Nanobody substitutions against a Clostridium DUF6483 family protein

The target is a DUF6483 family protein from Clostridium.

Target sequence: MDIEKIIKDIGKVGAKVLLNKNEKKRESVEFGQVNSIEILKGVLKRLVEEKNYSKAEDILFNELENKTSEELYNIAVEFYNLLLEKSDDDLKGGNFSKEEAQQGLEDIKRFKK

Starting nanobody, numbered sequentially along its chain: QVQLQESGGGLVQAGGSLRLSCAASGRTLRRYGMGWFRQAPGKEREFVAAVSRNGGNTYYADSVKGRFTISRDNAKNTVFLQMNSLKPEDTAVYYCAGAILGNGPLEEEEVAYWGKGTQVTVSS

All structures here are modelled, and every effect on binding is a prediction drawn from them, not a measurement.

Trial 1. The binder takes four CDR3 substitutions: Ile100 to Pro, Leu101 to Phe, Glu110 to Ala and Tyr113 to Glu. Predicted binding is weaker, so the starting design remains the parent sequence. In it, Ile100 rests against target Asp107, Arg110 and Phe111, Leu101 meets target Glu65 and Phe111, and Tyr113 hydrogen-bonds to target Asp107. The variant cannot be placed reliably. Glu113 may repel that aspartate, but no single substitution can be blamed.

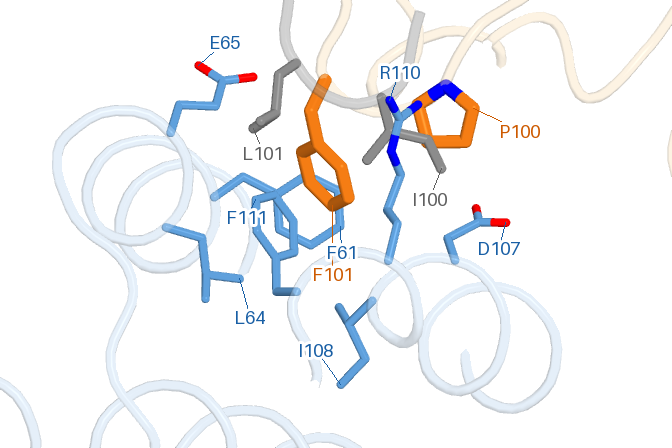
Leu101 to Phe and Ile100 to Pro near target Glu65, Arg110 and Phe111, with old side chains gray, new ones orange and target residues blue. The close-ups each come from a single predicted structure, whose polar contacts are dashed; only those that persist from model to model count as bonds in the text.

Trial 2. Gly26 to Leu, in CDR1, gives a far better predicted binder. Glycine makes no lasting contact, whereas leucine lies against target Glu99, Glu100 and Gln103, probably covering the carbon portions of these polar helix residues. Nearby, binder Val2 gains packing and a backbone hydrogen bond with target Gln103, and binder Arg27 reaches target Asn95. Leu26 is carried forward.

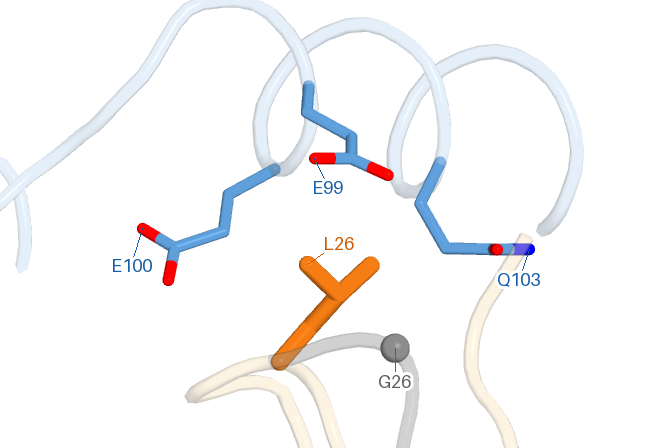
Gly26 to Leu beside target Glu99, Glu100 and Gln103.

Trial 3. With Tyr32 to Phe in CDR1 and Glu110 to Asp in CDR3, predicted binding is far weaker, and neither is kept. Phe32 still leans on target Asp107 but lacks the hydroxyl that hydrogen-bonds to it. The shorter Asp110 gives up only a glancing contact with target Arg110. The missing hydroxyl is the likelier cause, although it is not tested alone.

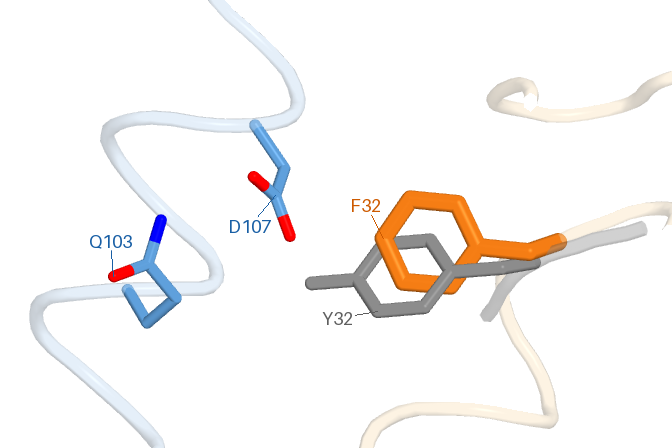
Tyr32 to Phe beside target Gln103 and Asp107.

Trial 4. Leu26 to Gly is paired with Ile100 to Leu. The variant is predicted to bind far worse and is set aside. It lacks the leucine that covers target Glu99, Glu100 and Gln103, and it finds no dependable position on the target. Since it differs from the starting design only at position 100, isoleucine's branching may also matter against target Asp107, Arg110 and Phe111.

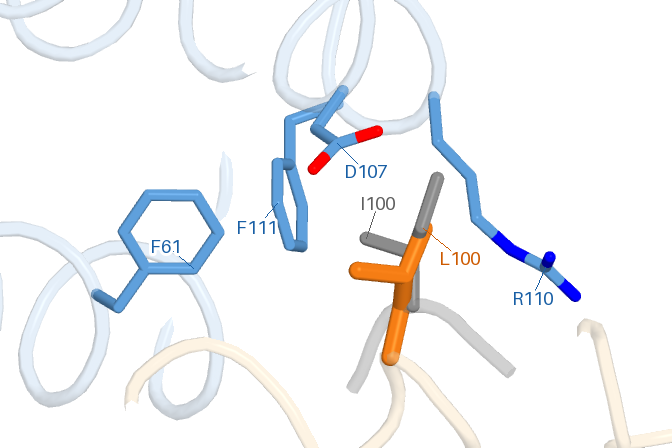
Ile100 to Leu among target Phe61, Asp107, Arg110 and Phe111.

Trial 5. Arg31 to Tyr in CDR1 and Leu101 to Ser in CDR3 yield a much poorer predicted binder, so the parent sequence stands. Arg31 forms salt bridges with target Glu57 and Asp107, lies against target Phe61 and hydrogen-bonds to the backbone of target Glu100. The variant's placement is uncertain, but losing that positive charge and the nonpolar bulk of Leu101 could both contribute.

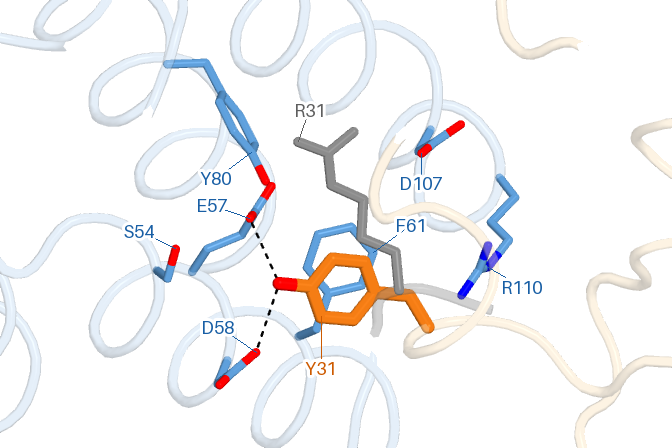
Arg31 to Tyr among target Glu57, Asp58, Phe61 and Asp107.

Trial 6. Arg53 to Met, in CDR2, makes predicted binding far weaker and is discarded. Arginine lies along target Phe61, hydrogen-bonds to target Asn62 and forms a salt bridge with target Glu65; methionine merely grazes the last two. Binder Arg27, Thr28 and Arg31 also lose contacts with target Glu100. A long side chain seems insufficient here without a charged, hydrogen-bonding tip.

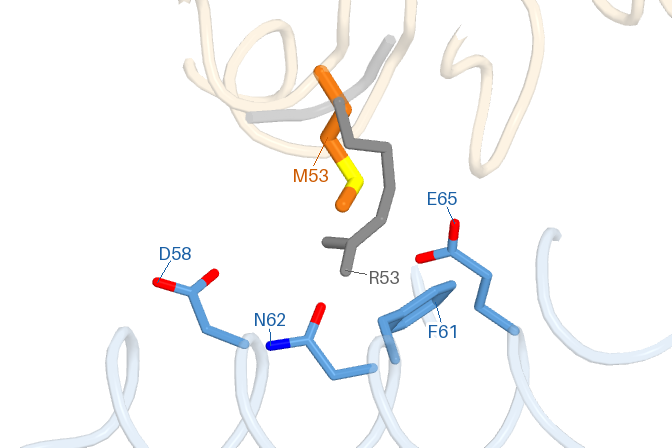
Arg53 to Met facing target Asp58, Phe61, Asn62 and Glu65.

Trial 7. Arg53 to Lys comes with Gly102 to Leu in CDR3. Predicted binding is stronger, and both enter the parent sequence. Lysine preserves the bonds to target Asn62 and Glu65, though not the packing on target Phe61, while Leu102 has no consistent partner. Elsewhere, binder Arg27 gains a hydrogen bond to target Asn95, Thr28 meets target Gln103 and Leu101 meets target Arg110, while Arg31 loses its bond to target Glu100. These scattered shifts do not show which substitution helps.

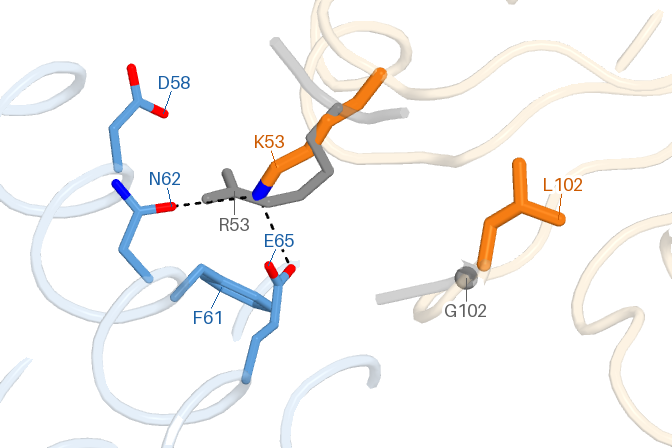
Arg53 to Lys and Gly102 to Leu, with target Phe61, Asn62 and Glu65.

Trial 8. After Leu101 to Pro, the nanobody is predicted to bind worse, so leucine stays. Proline maintains contact with target Glu65 but does not reach target Arg110. In this sequence, the cost may come from its smaller surface or from the constraint its ring places on CDR3.

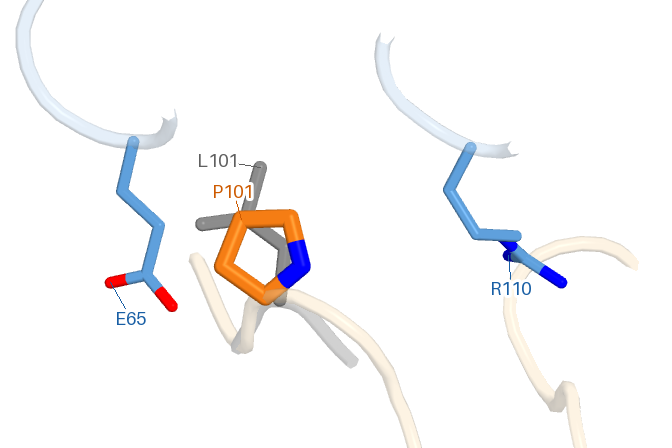
Leu101 to Pro near target Glu65 and Arg110.

Trial 9. The substitutions are Leu26 to Tyr, Arg30 to Gln, Tyr32 to Phe and Tyr113 to Asp. The result is a far poorer predicted binder with no well-defined complex, and none is retained. In the parent sequence, Arg30 forms salt bridges with target Glu57 and Asp58, and both tyrosines hydrogen-bond to target Asp107. Removing a positive charge and two hydroxyls while adding a carboxylate plausibly suits this acidic surface badly.

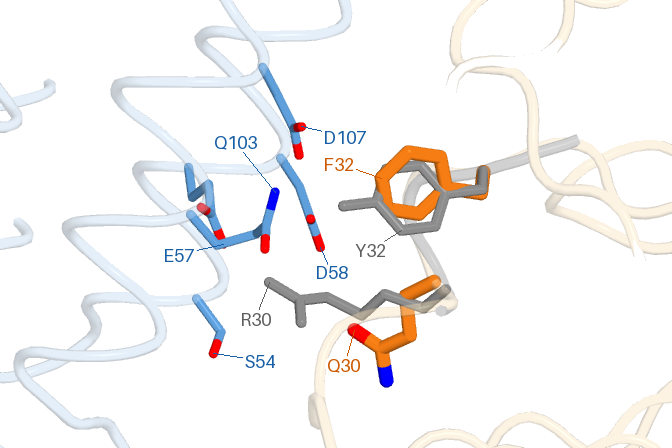
Arg30 to Gln and Tyr32 to Phe, overlaid on the parent's pose near target Glu57, Asp58 and Asp107.

Trial 10. Asn57 to Ser in CDR2 and Asn103 to Arg in CDR3 leave predicted binding about the same. Neither residue at binder position 57 engages the target steadily. Arg103 adds a hydrogen bond to the backbone of target Glu65, which asparagine does not make, but brings no evident benefit. The parent sequence is unchanged.

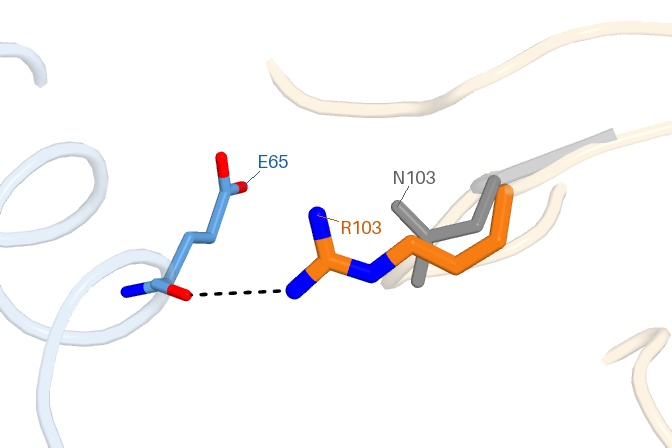
Asn103 to Arg beside target Glu65.

Trial 11. Leu26 to Met, Arg31 to Gly, Lys53 to Gly and Leu101 to Gln are made together. Predicted binding is much weaker, and all four are dropped. The modelling settles on no clear arrangement. The glycines remove side chains that form salt bridges with target Glu57, Asp107 and Glu65, a likely cost that cannot be separated from replacing the two leucines.

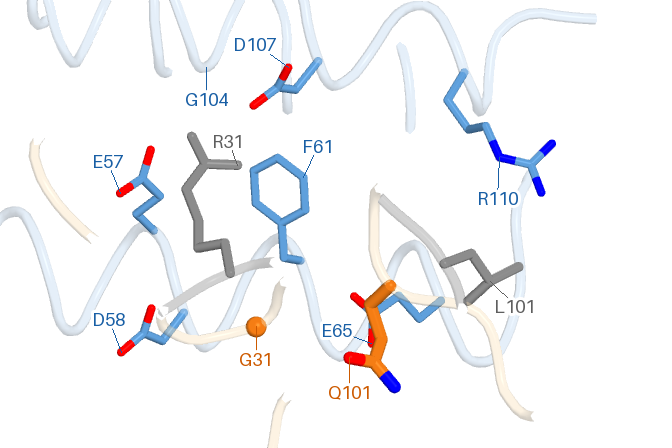
Arg31 to Gly and Leu101 to Gln, overlaid on the parent's pose near target Glu57, Glu65, Asp107 and Arg110.

Trial 12. A variant with Arg31 to Lys and Tyr113 to Trp is predicted to bind far worse and is not kept. Lysine retains the salt bridges to target Glu57 and Asp107 but no longer lies against target Phe61. Tryptophan only brushes target Gln103 and Asp107, where tyrosine hydrogen-bonds to both, and binder Arg27 and Thr28 lose contacts too. Conserving charge and aromatic character is apparently not enough for this pair.

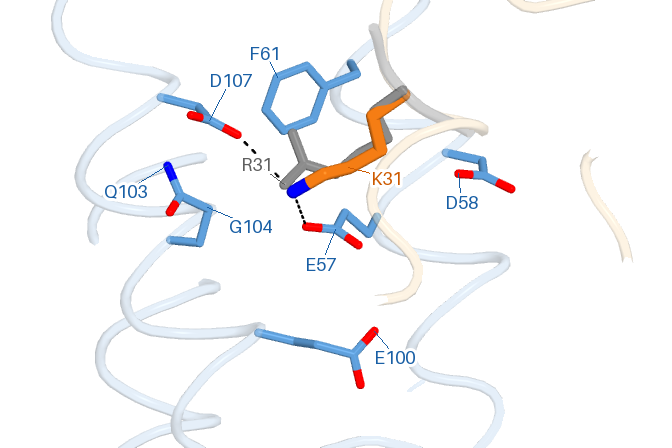
Arg31 to Lys among target Glu57, Phe61, Glu100 and Asp107.

Trial 13. With Asn103 to Arg alone, predicted binding is essentially unchanged, and the parent sequence stays. The hydrogen bond to the backbone of target Glu65 reappears, while binder Leu101 loses touch with target Arg110. The new bond may do little more than replace one to water. Comparison with trial 10 suggests that Asn57 to Ser is roughly neutral.

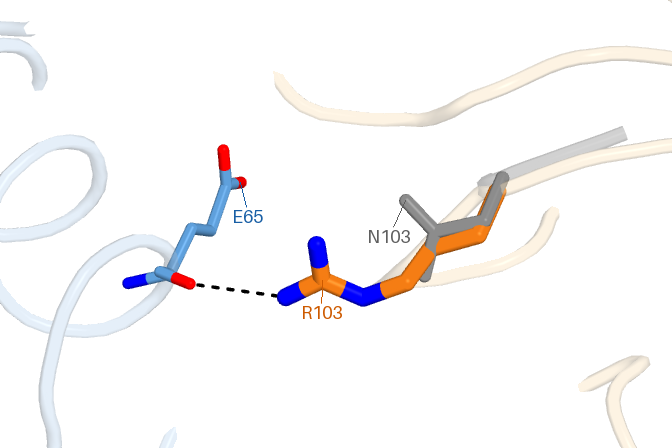
Asn103 to Arg, shown with target Glu65.

Trial 14. Leu26 to Gly and Lys53 to Arg produce a far poorer predicted binder, which is set aside. Arginine makes the same bonds as lysine to target Asn62 and Glu65. Glycine, however, scarcely reaches target Glu99 and leaves target Gln103. Binder Val2 loses its hydrogen bond to that glutamine, and binder Arg27 parts from target Asn95, although Arg27 and Arg30 find other contacts. Together with trial 2, this points to the missing leucine.

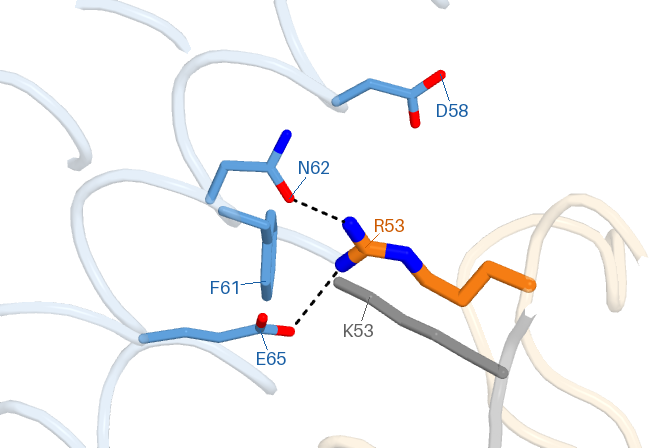
Lys53 to Arg facing target Asp58, Phe61, Asn62 and Glu65.

Trial 15. Arg30 to His, Lys53 to Arg, Asn57 to Ser and Leu101 to Pro are combined. The variant is predicted to bind better and becomes the parent sequence. His30 hydrogen-bonds to target Glu57, replacing salt bridges to target Glu57 and Asp58. Arg53 now pairs with that aspartate and lies on target Phe61, while keeping the bonds to target Asn62 and Glu65. Binder Arg31 trades packing on target Glu57 for a bond to the backbone of target Glu100, and the backbone of binder Glu110 bonds to target Arg110. Ser57 has no steady partner, and Pro101 touches only target Glu65. Proline alone is unfavorable in trial 8, so its companions may offset or alter its effect.

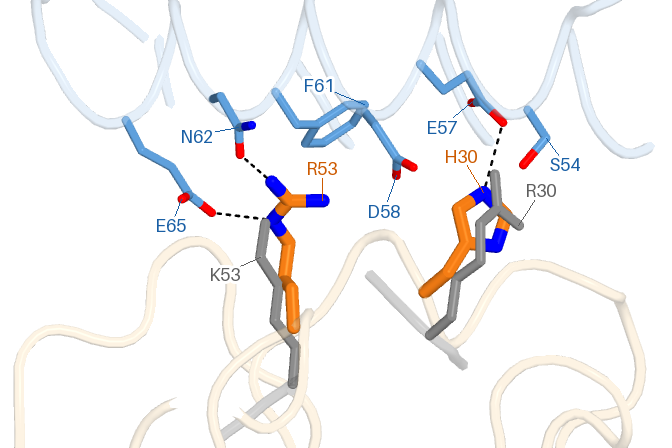
Lys53 to Arg and Arg30 to His near target Glu57, Asp58, Phe61 and Glu65.

Trial 16. With His30 to Arg and Tyr32 to Lys, predicted binding is far weaker, and neither is adopted. No trustworthy complex emerges. Earlier parent sequences accommodate Arg30, so suspicion falls on Lys32. Despite its complementary charge, it may be unable to replace the ring and hydroxyl that tyrosine presents to target Asp107.

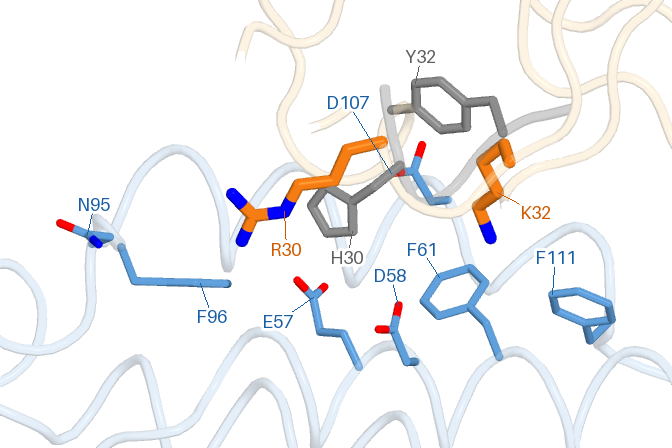
Tyr32 to Lys and His30 to Arg, overlaid on the parent's pose near target Glu57, Asp58 and Asp107.

Trial 17. Arg53 to Gly gives a much poorer predicted binder, so arginine remains. Its contacts with target Asp58, Phe61, Asn62 and Glu65 all disappear. Binder Thr28, Pro101 and Glu110 also lose contacts, suggesting that this CDR2 side chain helps seat the other loops.

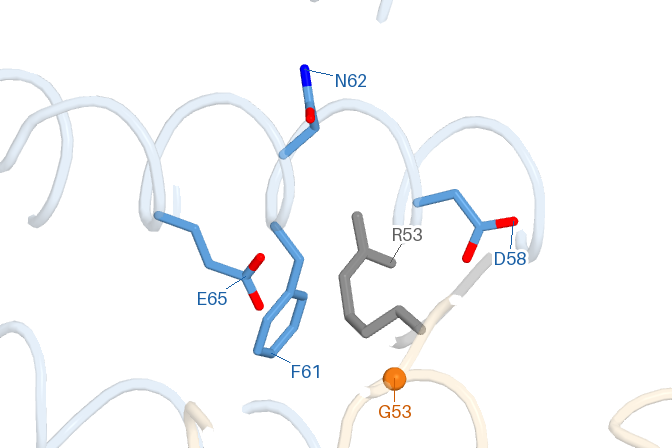
Arg53 to Gly facing target Asp58, Phe61, Asn62 and Glu65.

Trial 18. The binder takes Leu26 to Thr, Thr28 to Ala, Tyr32 to Phe and Val111 to Thr. It is predicted to bind far worse, and the parent sequence stands. Leu26 and Thr28 both cover target Glu100 and Gln103, whereas Val111 only skims target Arg110. The variant's orientation is unresolved, but smaller side chains at 26 and 28 and the loss of the Tyr32 hydroxyl are plausible causes.

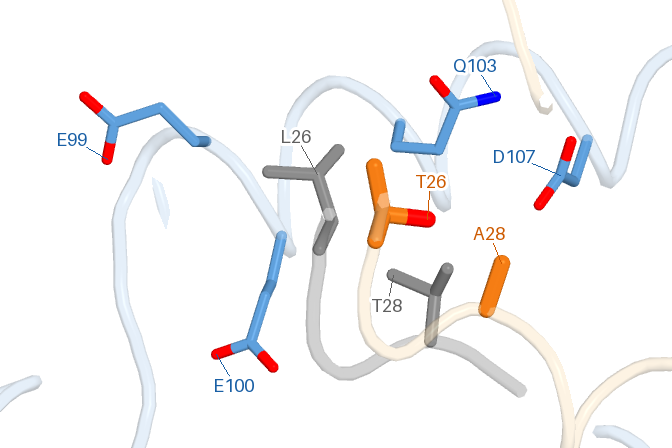
Leu26 to Thr and Thr28 to Ala near target Glu99, Glu100 and Gln103.

The best design overall comes from trial 15: QVQLQESGGGLVQAGGSLRLSCAASLRTLHRYGMGWFRQAPGKEREFVAAVSRNGGSTYYADSVKGRFTISRDNAKNTVFLQMNSLKPEDTAVYYCAGAIPLNGPLEEEEVAYWGKGTQVTVSS

It carries Gly26 to Leu, Arg30 to His, Asn57 to Ser, Leu101 to Pro and Gly102 to Leu. Its predicted binding is far stronger than that of the starting design, and its interface is modelled with confidence.

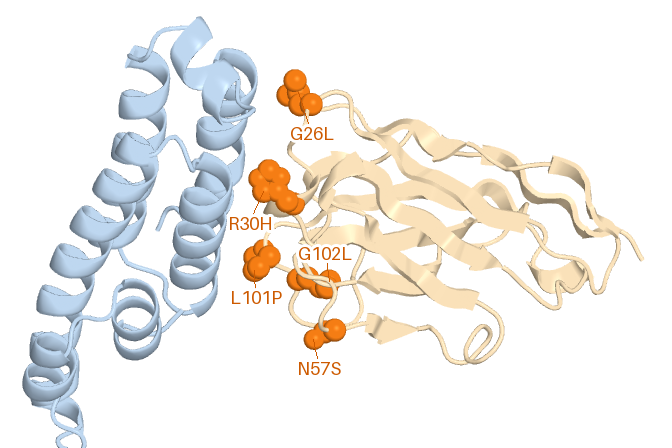
The whole final complex, with the target pale blue, the binder pale orange and side chains that differ from the start as orange spheres.

On this acidic, largely helical surface, the predictions favor well-placed positive charges, hydrogen-bond donors and nonpolar cover. Binder Arg31 spans target Glu57 and Asp107, and arginine or lysine at binder position 53 engages target Asn62 and Glu65. Tyrosines at 32 and 113 offer hydrogen bonds to target Asp107, while Ile100 lies against target Arg110 and Phe111. Leucine at 26, over target Glu99, Glu100 and Gln103, is the one gain traced to a single substitution. Binder positions 57 and 103 appear tolerant, while His30 and Pro101 are supported only in combination.

The predictions disfavor glycine at 26 and methionine or glycine at 53. Every variant that replaces Arg31, Tyr32, Ile100 or Tyr113 is also a poorer predicted binder, even with a close chemical relative. Those substitutions always come with others, but the pattern favors keeping all four residues.